Target, a plasmid stabilization protein from Gammaproteobacteria: MSLSINILRGAEQDLNDLKKYLLREFSVGAWQNSYQLIKQGLAQISSFPESGSIPPELEHLGFSNYKQIIVGKNRIIYELNNAAIYVHIICDVRRDMPTLLNKRLFLS

Starting design, a 70-residue minibinder: SALKKAKKMYEEAIENLRELVEELARMENSGEASEEELEELREKISPALPNVLGIFGMVQMLKEEEKKAQ

This is the structural model for those sequences.
């Protein structure tokens, strides 16, 4: 019996942003492939929610109910509780989030 | 130093996230919170997560830069 999966507003926006990124930088086919893998990943999470790993960025929270999986180049971060799964983030593993913040730190 | 600044930013971001996550856990365990209250809190947690991820990545990058400078 699989747990229900809830896609939070932030993750819905992430998916829209990923679509725009892949269409702009790659192709319709790249987007379609990534979206298909994300759907497969969500089904995996629903069926095997304990199989994810702890995101390294969150090890210091002291809780293990936040987990991730990687499907292709997509990183899905979700919250697991007894009743349900909540998807918080869907992002591309190749995107380097520190670049903008790094420029701000070096210029200040 | 830039690394010292980034580490402080990470500590502040993770502490903010921890407070929200602990509040959610407390509200869920109490059985007293409405579904709407839990949803509102989850929607506060979601934007805090990318901030933590980004700052963590910056700390790791700056650590590598210091290591190369040795």
């Amino acid at each position: 019996m699989s747990l229900s999966i809830n896609i939070l507003r932030g993750a819905e926006q992430d998916l829209n942003d990923l679509k725009k990124y892949l269409l702009r930088e790659f192709s319709v086919g790249a987007w379609q492939n990534s979206y298909q893998l994300i759907k497969q990943g969500l089904a995996q999470i629903s069926s095997f929610p304990e199989s994810g790993s702890i995101p390294p960025e969150l090890e210091h929270l002291g809780f293990s109910n936040y987990k991730q999986i990687i499907v292709g180049k997509n990183r899905i971060i979700y919250e697991l509780n007894n009743a349900a799964i909540y998807v918080h983030i869907i992002c591309d593993v190749r995107r380097d989030m520190p670049t903008l913040l790094n420029k701000r730190l070096f210029l200040s | 130093s830039a690394l010292k600044k980034a580490k402080k930013m990470y500590e502040e971001a993770i502490e903010n996230l921890r407070e929200l996550v602990e509040e959610l856990a407390r509200m869920e365990n109490s059985g007293e919170a409405s579904e709407e209250e839990l949803e509102e809190l989850r929607e506060k947690i979601s934007p805090a997560l990318p901030n933590v991820l980004g700052i963590f990545g910056m700390v790791q990058m700056l650590k590598e830069e210091e290591k190369k400078a040795q």

The target site combines a strand surface (Y66, I77, E79, Y86, H88, I89), a helix and loop running from P56 to F63, a patch at L8 and R9, and a stretch near the C-terminus that includes N102 and F106. The binder's helix 1 lies along target L61 and F63, while helix 2 crosses the strands and reaches the C-terminal stretch.

Nothing here is measured in a lab: the structures are predictions, and each outcome is judged from the computed interface. Every variant is compared with the parent sequence, the best design so far. All mutations are in the binder.

## Variant 1

Problem: How does the starting design fare with R42I and M58Y?

Solution: The pair brings a large predicted loss. In the parent, R42 forms a salt bridge with target E79 and rests against Y86, while M58 touches target L101, N102 and L105. Isoleucine cannot make that bridge, and tyrosine is bulkier than methionine. The variant cannot be placed reliably, so either could be responsible.

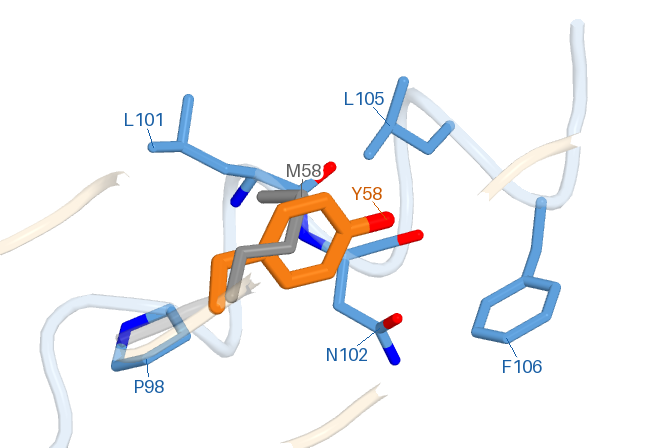
M58Y is laid onto the parent's pose near target L101, N102 and L105, with the old side chain gray, the new one orange and target residues blue. Only one of the repeated predictions is pictured each time, with dashes for its possible hydrogen bonds; the discussion ignores those that don't recur across predictions.

## Variant 2

Problem: What follows from E22A in helix 1 and L53Y in helix 2?

Solution: This variant ranks far lower. E22 only grazes target F63, so alanine gives up little contact. L53 sits against target E57 and I77, and tyrosine reaches P55 and L58 as well. The ring may be too large or polar for this spot, though E22A is not ruled out.

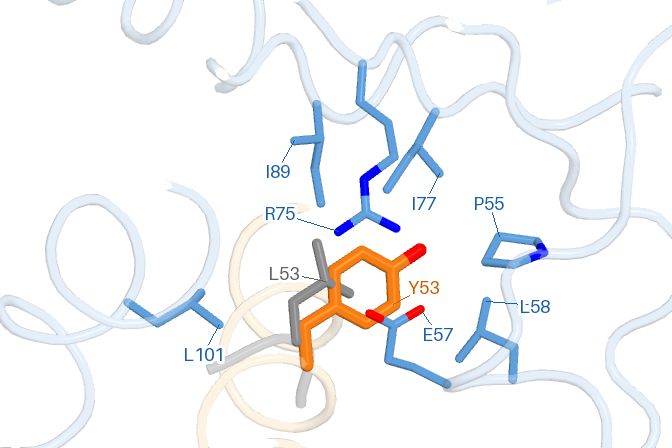
L53Y is shown among target P55, E57, L58 and I77.

## Variant 3

Problem: How do E28V and G57R compare with the parent sequence?

Solution: They come out behind in the prediction. Valine removes a negative charge near target E79, but also the hydrogen bond from E28 to target N81. G57 lightly touches target P98, whereas arginine merely brushes V93. The lost bond may outweigh any relief from repulsion, or arginine may fit poorly.

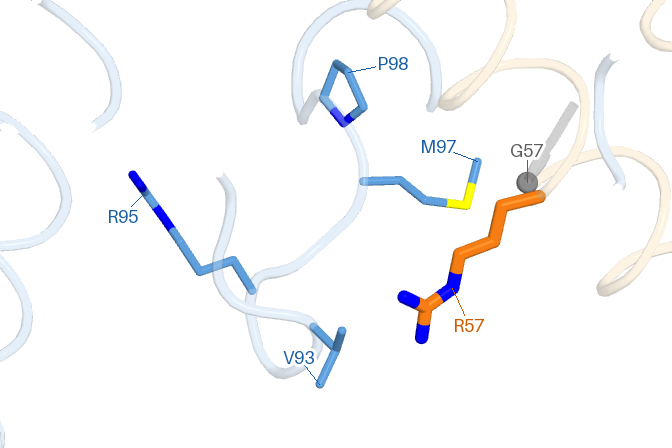
G57R is shown near target V93, R95, M97 and P98.

## Variant 4

Problem: What happens when V21I and L49W enlarge two hydrophobic side chains?

Solution: The result is a predicted loss. Isoleucine keeps valine's contacts with target F63 and Y66. L49 nestles among target L58, Y66, H88 and I89, and tryptophan extends to P55 and I77 too. A wider reach need not mean a better fit, and crowding is one possible explanation.

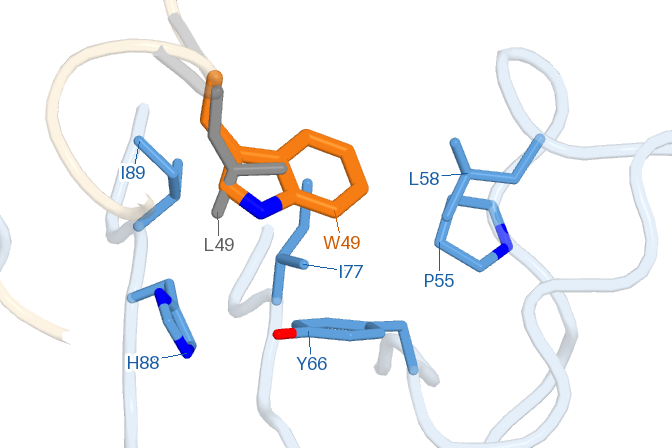
L49W is shown among target L58, Y66, I77, H88 and I89.

## Variant 5

Problem: Where does G57R rank when paired with R18I?

Solution: It falls far behind in the prediction. In the parent, R18 skims target H60 and L61, and G57 skims P98, but the variant's placement is too uncertain to compare. Both G57R variants lose, which casts suspicion on arginine there without isolating it.

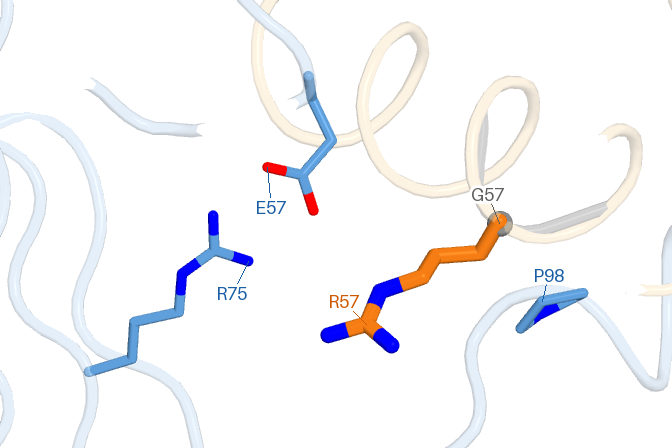
G57R is laid onto the parent's pose near target E57, R75 and P98.

## Variant 6

Problem: What is the effect of L17M with L49R?

Solution: The predicted loss is large. L17 normally leans on target L61, and L49 occupies the largely hydrophobic patch around target L58, Y66 and I89. No dependable complex emerges. Burying arginine's charge seems a likelier problem than the conservative move to methionine.

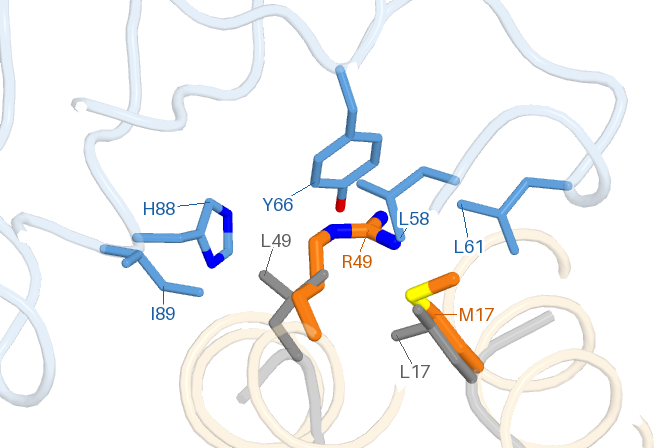
L49R and L17M are laid onto the parent's pose beside target L58, L61, Y66, H88 and I89.

## Variant 7

Problem: How does the design respond to K5M and L62F?

Solution: It ranks about level, and the parent sequence stays. Position 5 makes no lasting target contact in either form. Phenylalanine loses the contact L62 has with target F106, while binder R18 gains a hydrogen bond to the backbone of target L61. These shifts may offset each other.

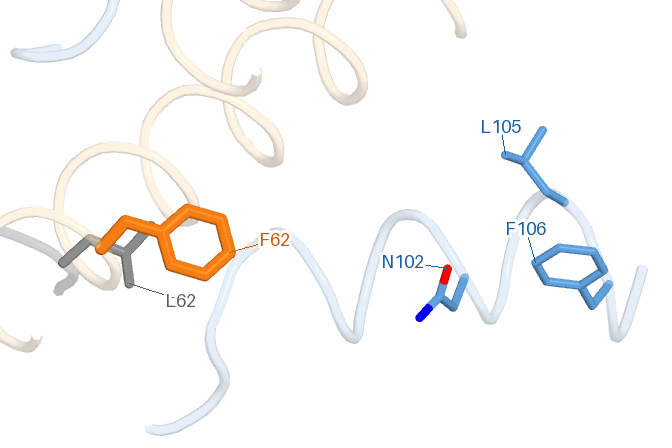
L62F is shown near target N102, L105 and F106.

## Variant 8

Problem: What comes of combining E43M and M58E?

Solution: The prediction is essentially unchanged, so neither is kept. Methionine gives up E43's salt bridge and backbone hydrogen bond with target R9, along with its L8 contact. Glutamate at 58 leaves target L101 and L105 and only brushes N102. The contacts do not explain the tie, but these interactions appear dispensable here.

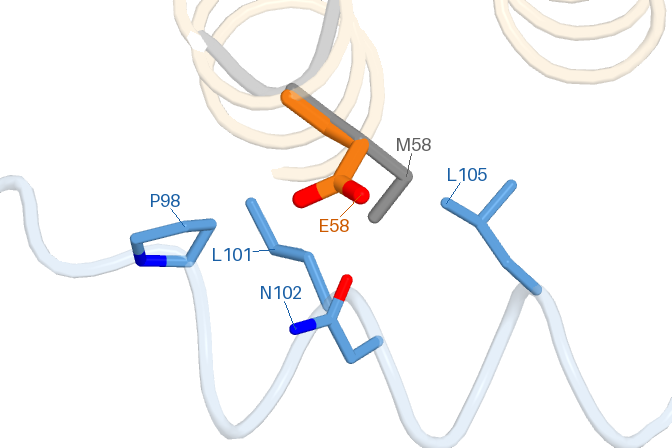
M58E is shown near target P98, L101, N102 and L105.

## Variant 9

Problem: How does L53Y perform alongside M58Q?

Solution: The pair ranks much lower. With no trustworthy model of the complex, the fate of the contacts with target E57, I77 and the C-terminal stretch is unknown. Position 58 accepts polar glutamate in variant 8, while both L53Y variants lose heavily, making tyrosine the stronger suspect.

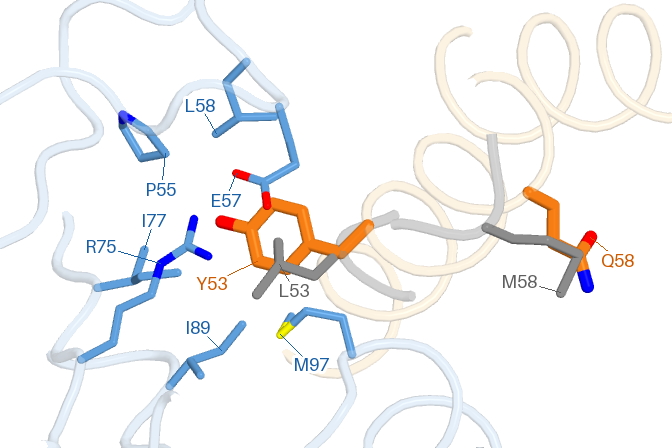
L53Y and M58Q are shown with target P55, E57, L58, I77 and M97.

## Variant 10

Problem: What do I14T and A25Q, both in helix 1, do?

Solution: They give a predicted gain, and both enter the parent sequence. The smaller, more polar threonine still touches target L61, while position 25 stays out of regular contact. Binder R18 gains a hydrogen bond to the backbone of target L61, and M58 loses touch with target N102. The new bond may help, but it also appears in variant 7 without a gain.

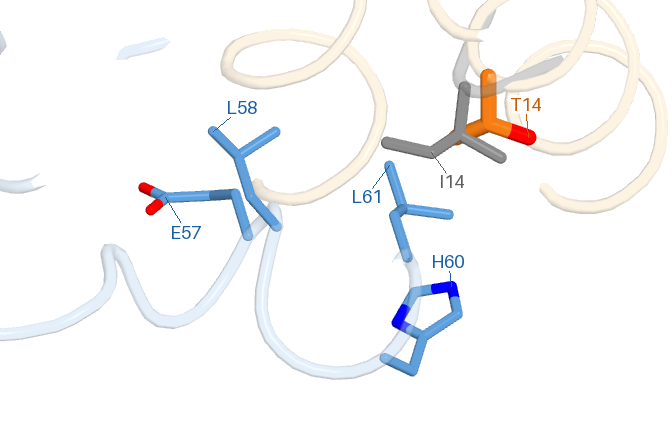
I14T is shown beside target E57, L58, H60 and L61.

## Variant 11

Problem: How does this parent sequence take R18H and L49R?

Solution: The variant comes out far behind in the prediction. Its position on the target is unresolved. Histidine may be too short to reproduce R18's hydrogen bond to target L61 and its contact with F63. Arginine again puts a charge where L49 meets target L58, Y66 and H88, so both mutations are plausible causes.

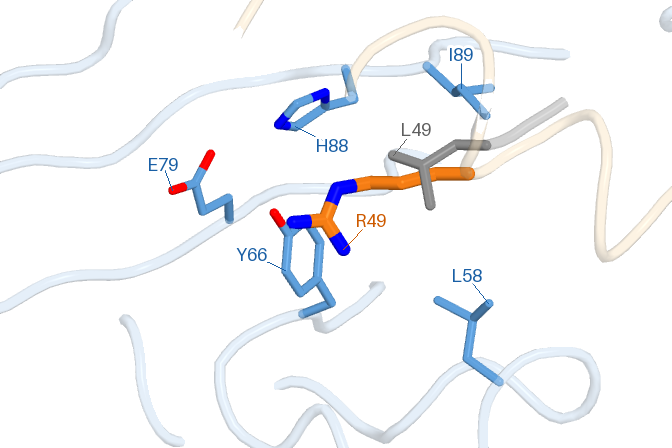
L49R is laid onto the parent's pose among target L58, Y66, H88 and I89.

## Variant 12

Problem: What results from N51I and F56Y in helix 2?

Solution: This variant ranks higher and becomes the parent sequence. Neither asparagine nor isoleucine at 51 keeps a regular target contact, and tyrosine lies against target E57 just as phenylalanine does. Its hydroxyl may suit that polar neighborhood, but the contacts leave the gain unexplained and neither mutation can take sole credit.

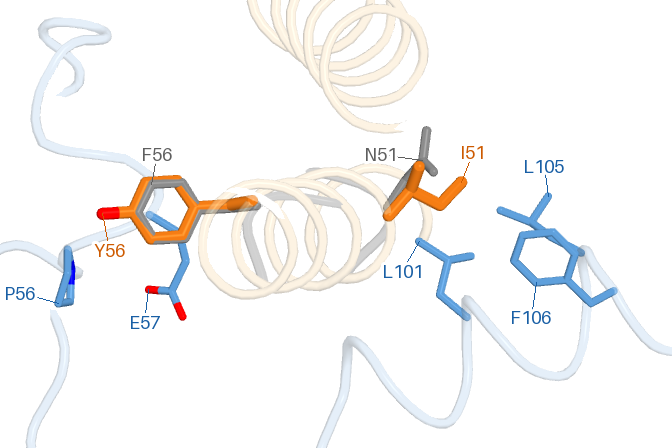
F56Y and N51I are shown with target P56, E57, L101 and L105.

## Variant 13

Problem: How do the neighboring mutations R42N and E43R fare?

Solution: A large predicted loss follows. Asparagine hydrogen-bonds to target E79 and H88 but gives up the E79 salt bridge, and binder S46 loses its own bond to H88. Arginine at 43 abandons target R9, possibly through repulsion, and only grazes L8. Since E43M is tolerated and both R42 replacements accompany heavy losses, the salt bridge probably matters.

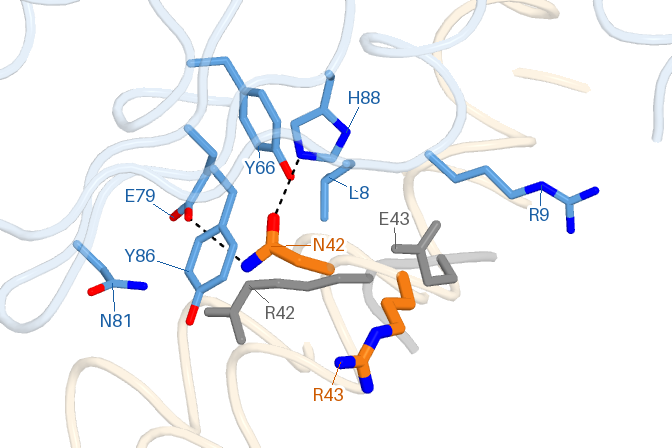
R42N and E43R are shown near target L8, R9, E79, Y86 and H88.

## Variant 14

Problem: What is the outcome of G57A with M61Q?

Solution: It is a predicted tie, leaving the parent sequence in place. Alanine firms up the contact with target P98, while position 61 has no persistent partner before or after. Binder I51 gains contact with target L105, but S46 loses its bond to target H88. Position 57 seems to accept a methyl group more readily than arginine.

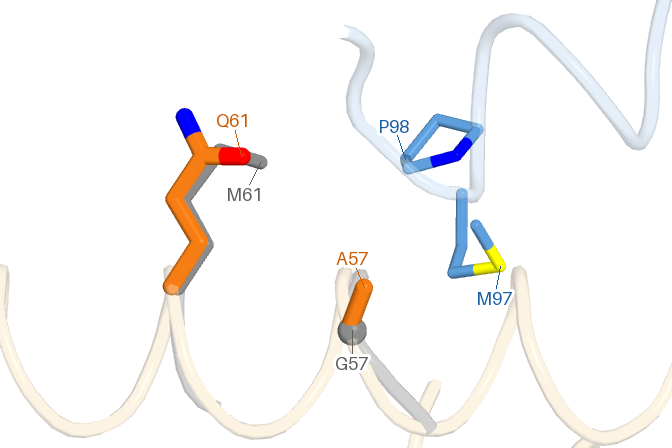
G57A and M61Q are shown with target M97 and P98.

## Variant 15

Problem: Where do G54F and Y56R leave the design?

Solution: It ranks lower. G54 sits at the fringe of target P98 and L101, whereas phenylalanine presses against both and M97. Arginine at 56 keeps the target E57 contact and adds H60, yet forms no salt bridge. The added bulk at 54 or the lost ring at 56 could be the cost.

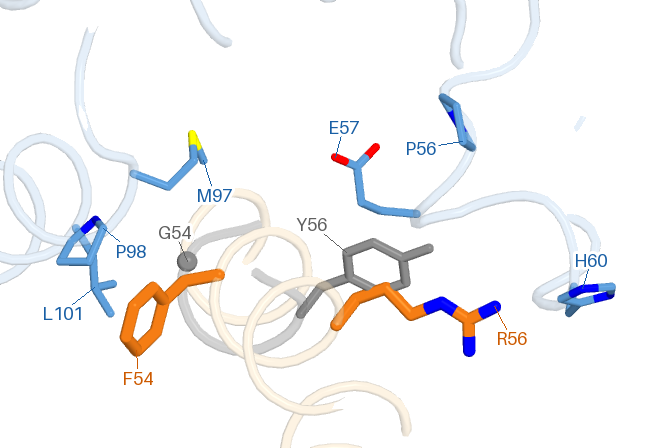
G54F and Y56R are shown with target E57, H60, M97, P98 and L101.

## Variant 16

Problem: What do P50A and M58L change?

Solution: They come out ahead in the prediction, and both are kept. Alanine touches target I89 more lightly than proline, but binder L49 gains contact with I89, and L53 with target I77. M58 only skims target P98 in this parent, whereas leucine settles against F106. Removing proline may let helix 2 seat better, and leucine suits an aromatic partner, though their contributions cannot be separated.

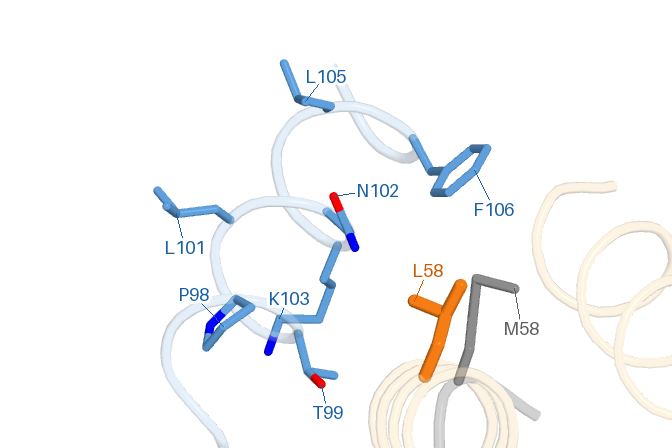
M58L is shown near target P98, N102, L105 and F106.

## What the target wants

Variant 16 is the best design overall. It carries I14T, A25Q, P50A, N51I, F56Y and M58L, ranks far higher than the start and has a confidently predicted interface.

Final sequence: SALKKAKKMYEEATENLRELVEELQRMENSGEASEEELEELREKISPALAIVLGIYGLVQMLKEEEKKAQ

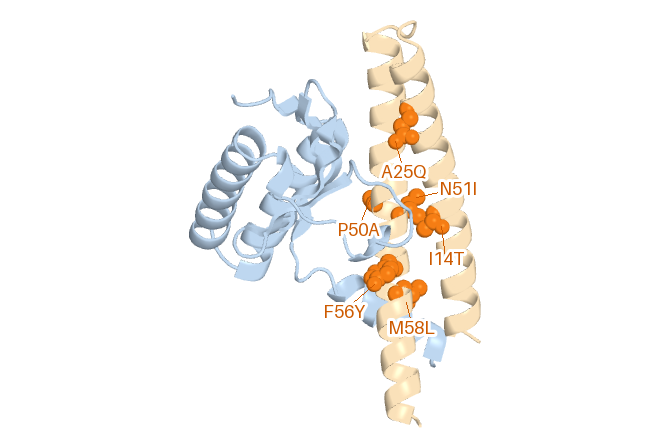
The final complex shows the target in pale blue and the binder in pale orange, with side chains that differ from the start as orange spheres.

Because the mutations come in pairs, preferences at single positions are inferences. The predictions favor leucines at binder positions 49 and 53, against target L58, I77, H88 and I89, with arginine at 42 pairing with target E79. Binder I45 and S46 add hydrophobic contact and a hydrogen bond at target H88.

Along helix 1, the favored design places T14 against target L61, hydrophobic L17 and V21 against F63, and R18 within hydrogen-bonding reach of the L61 backbone. Binder Y10 and E28 hydrogen-bond to the target's E57 backbone and N81, respectively. In helix 2, the predictions favor alanine at 50, an aromatic ring at 56 beside target E57, leucine at 58 against target F106, and small residues at 54 and 57.

They argue against large rings at 49, 53 and 54, arginine at 43, 49, 56 or 57, and replacing R18 or R42. Extra contacts alone are a poor guide, since several variants touch more of this target and still rank lower.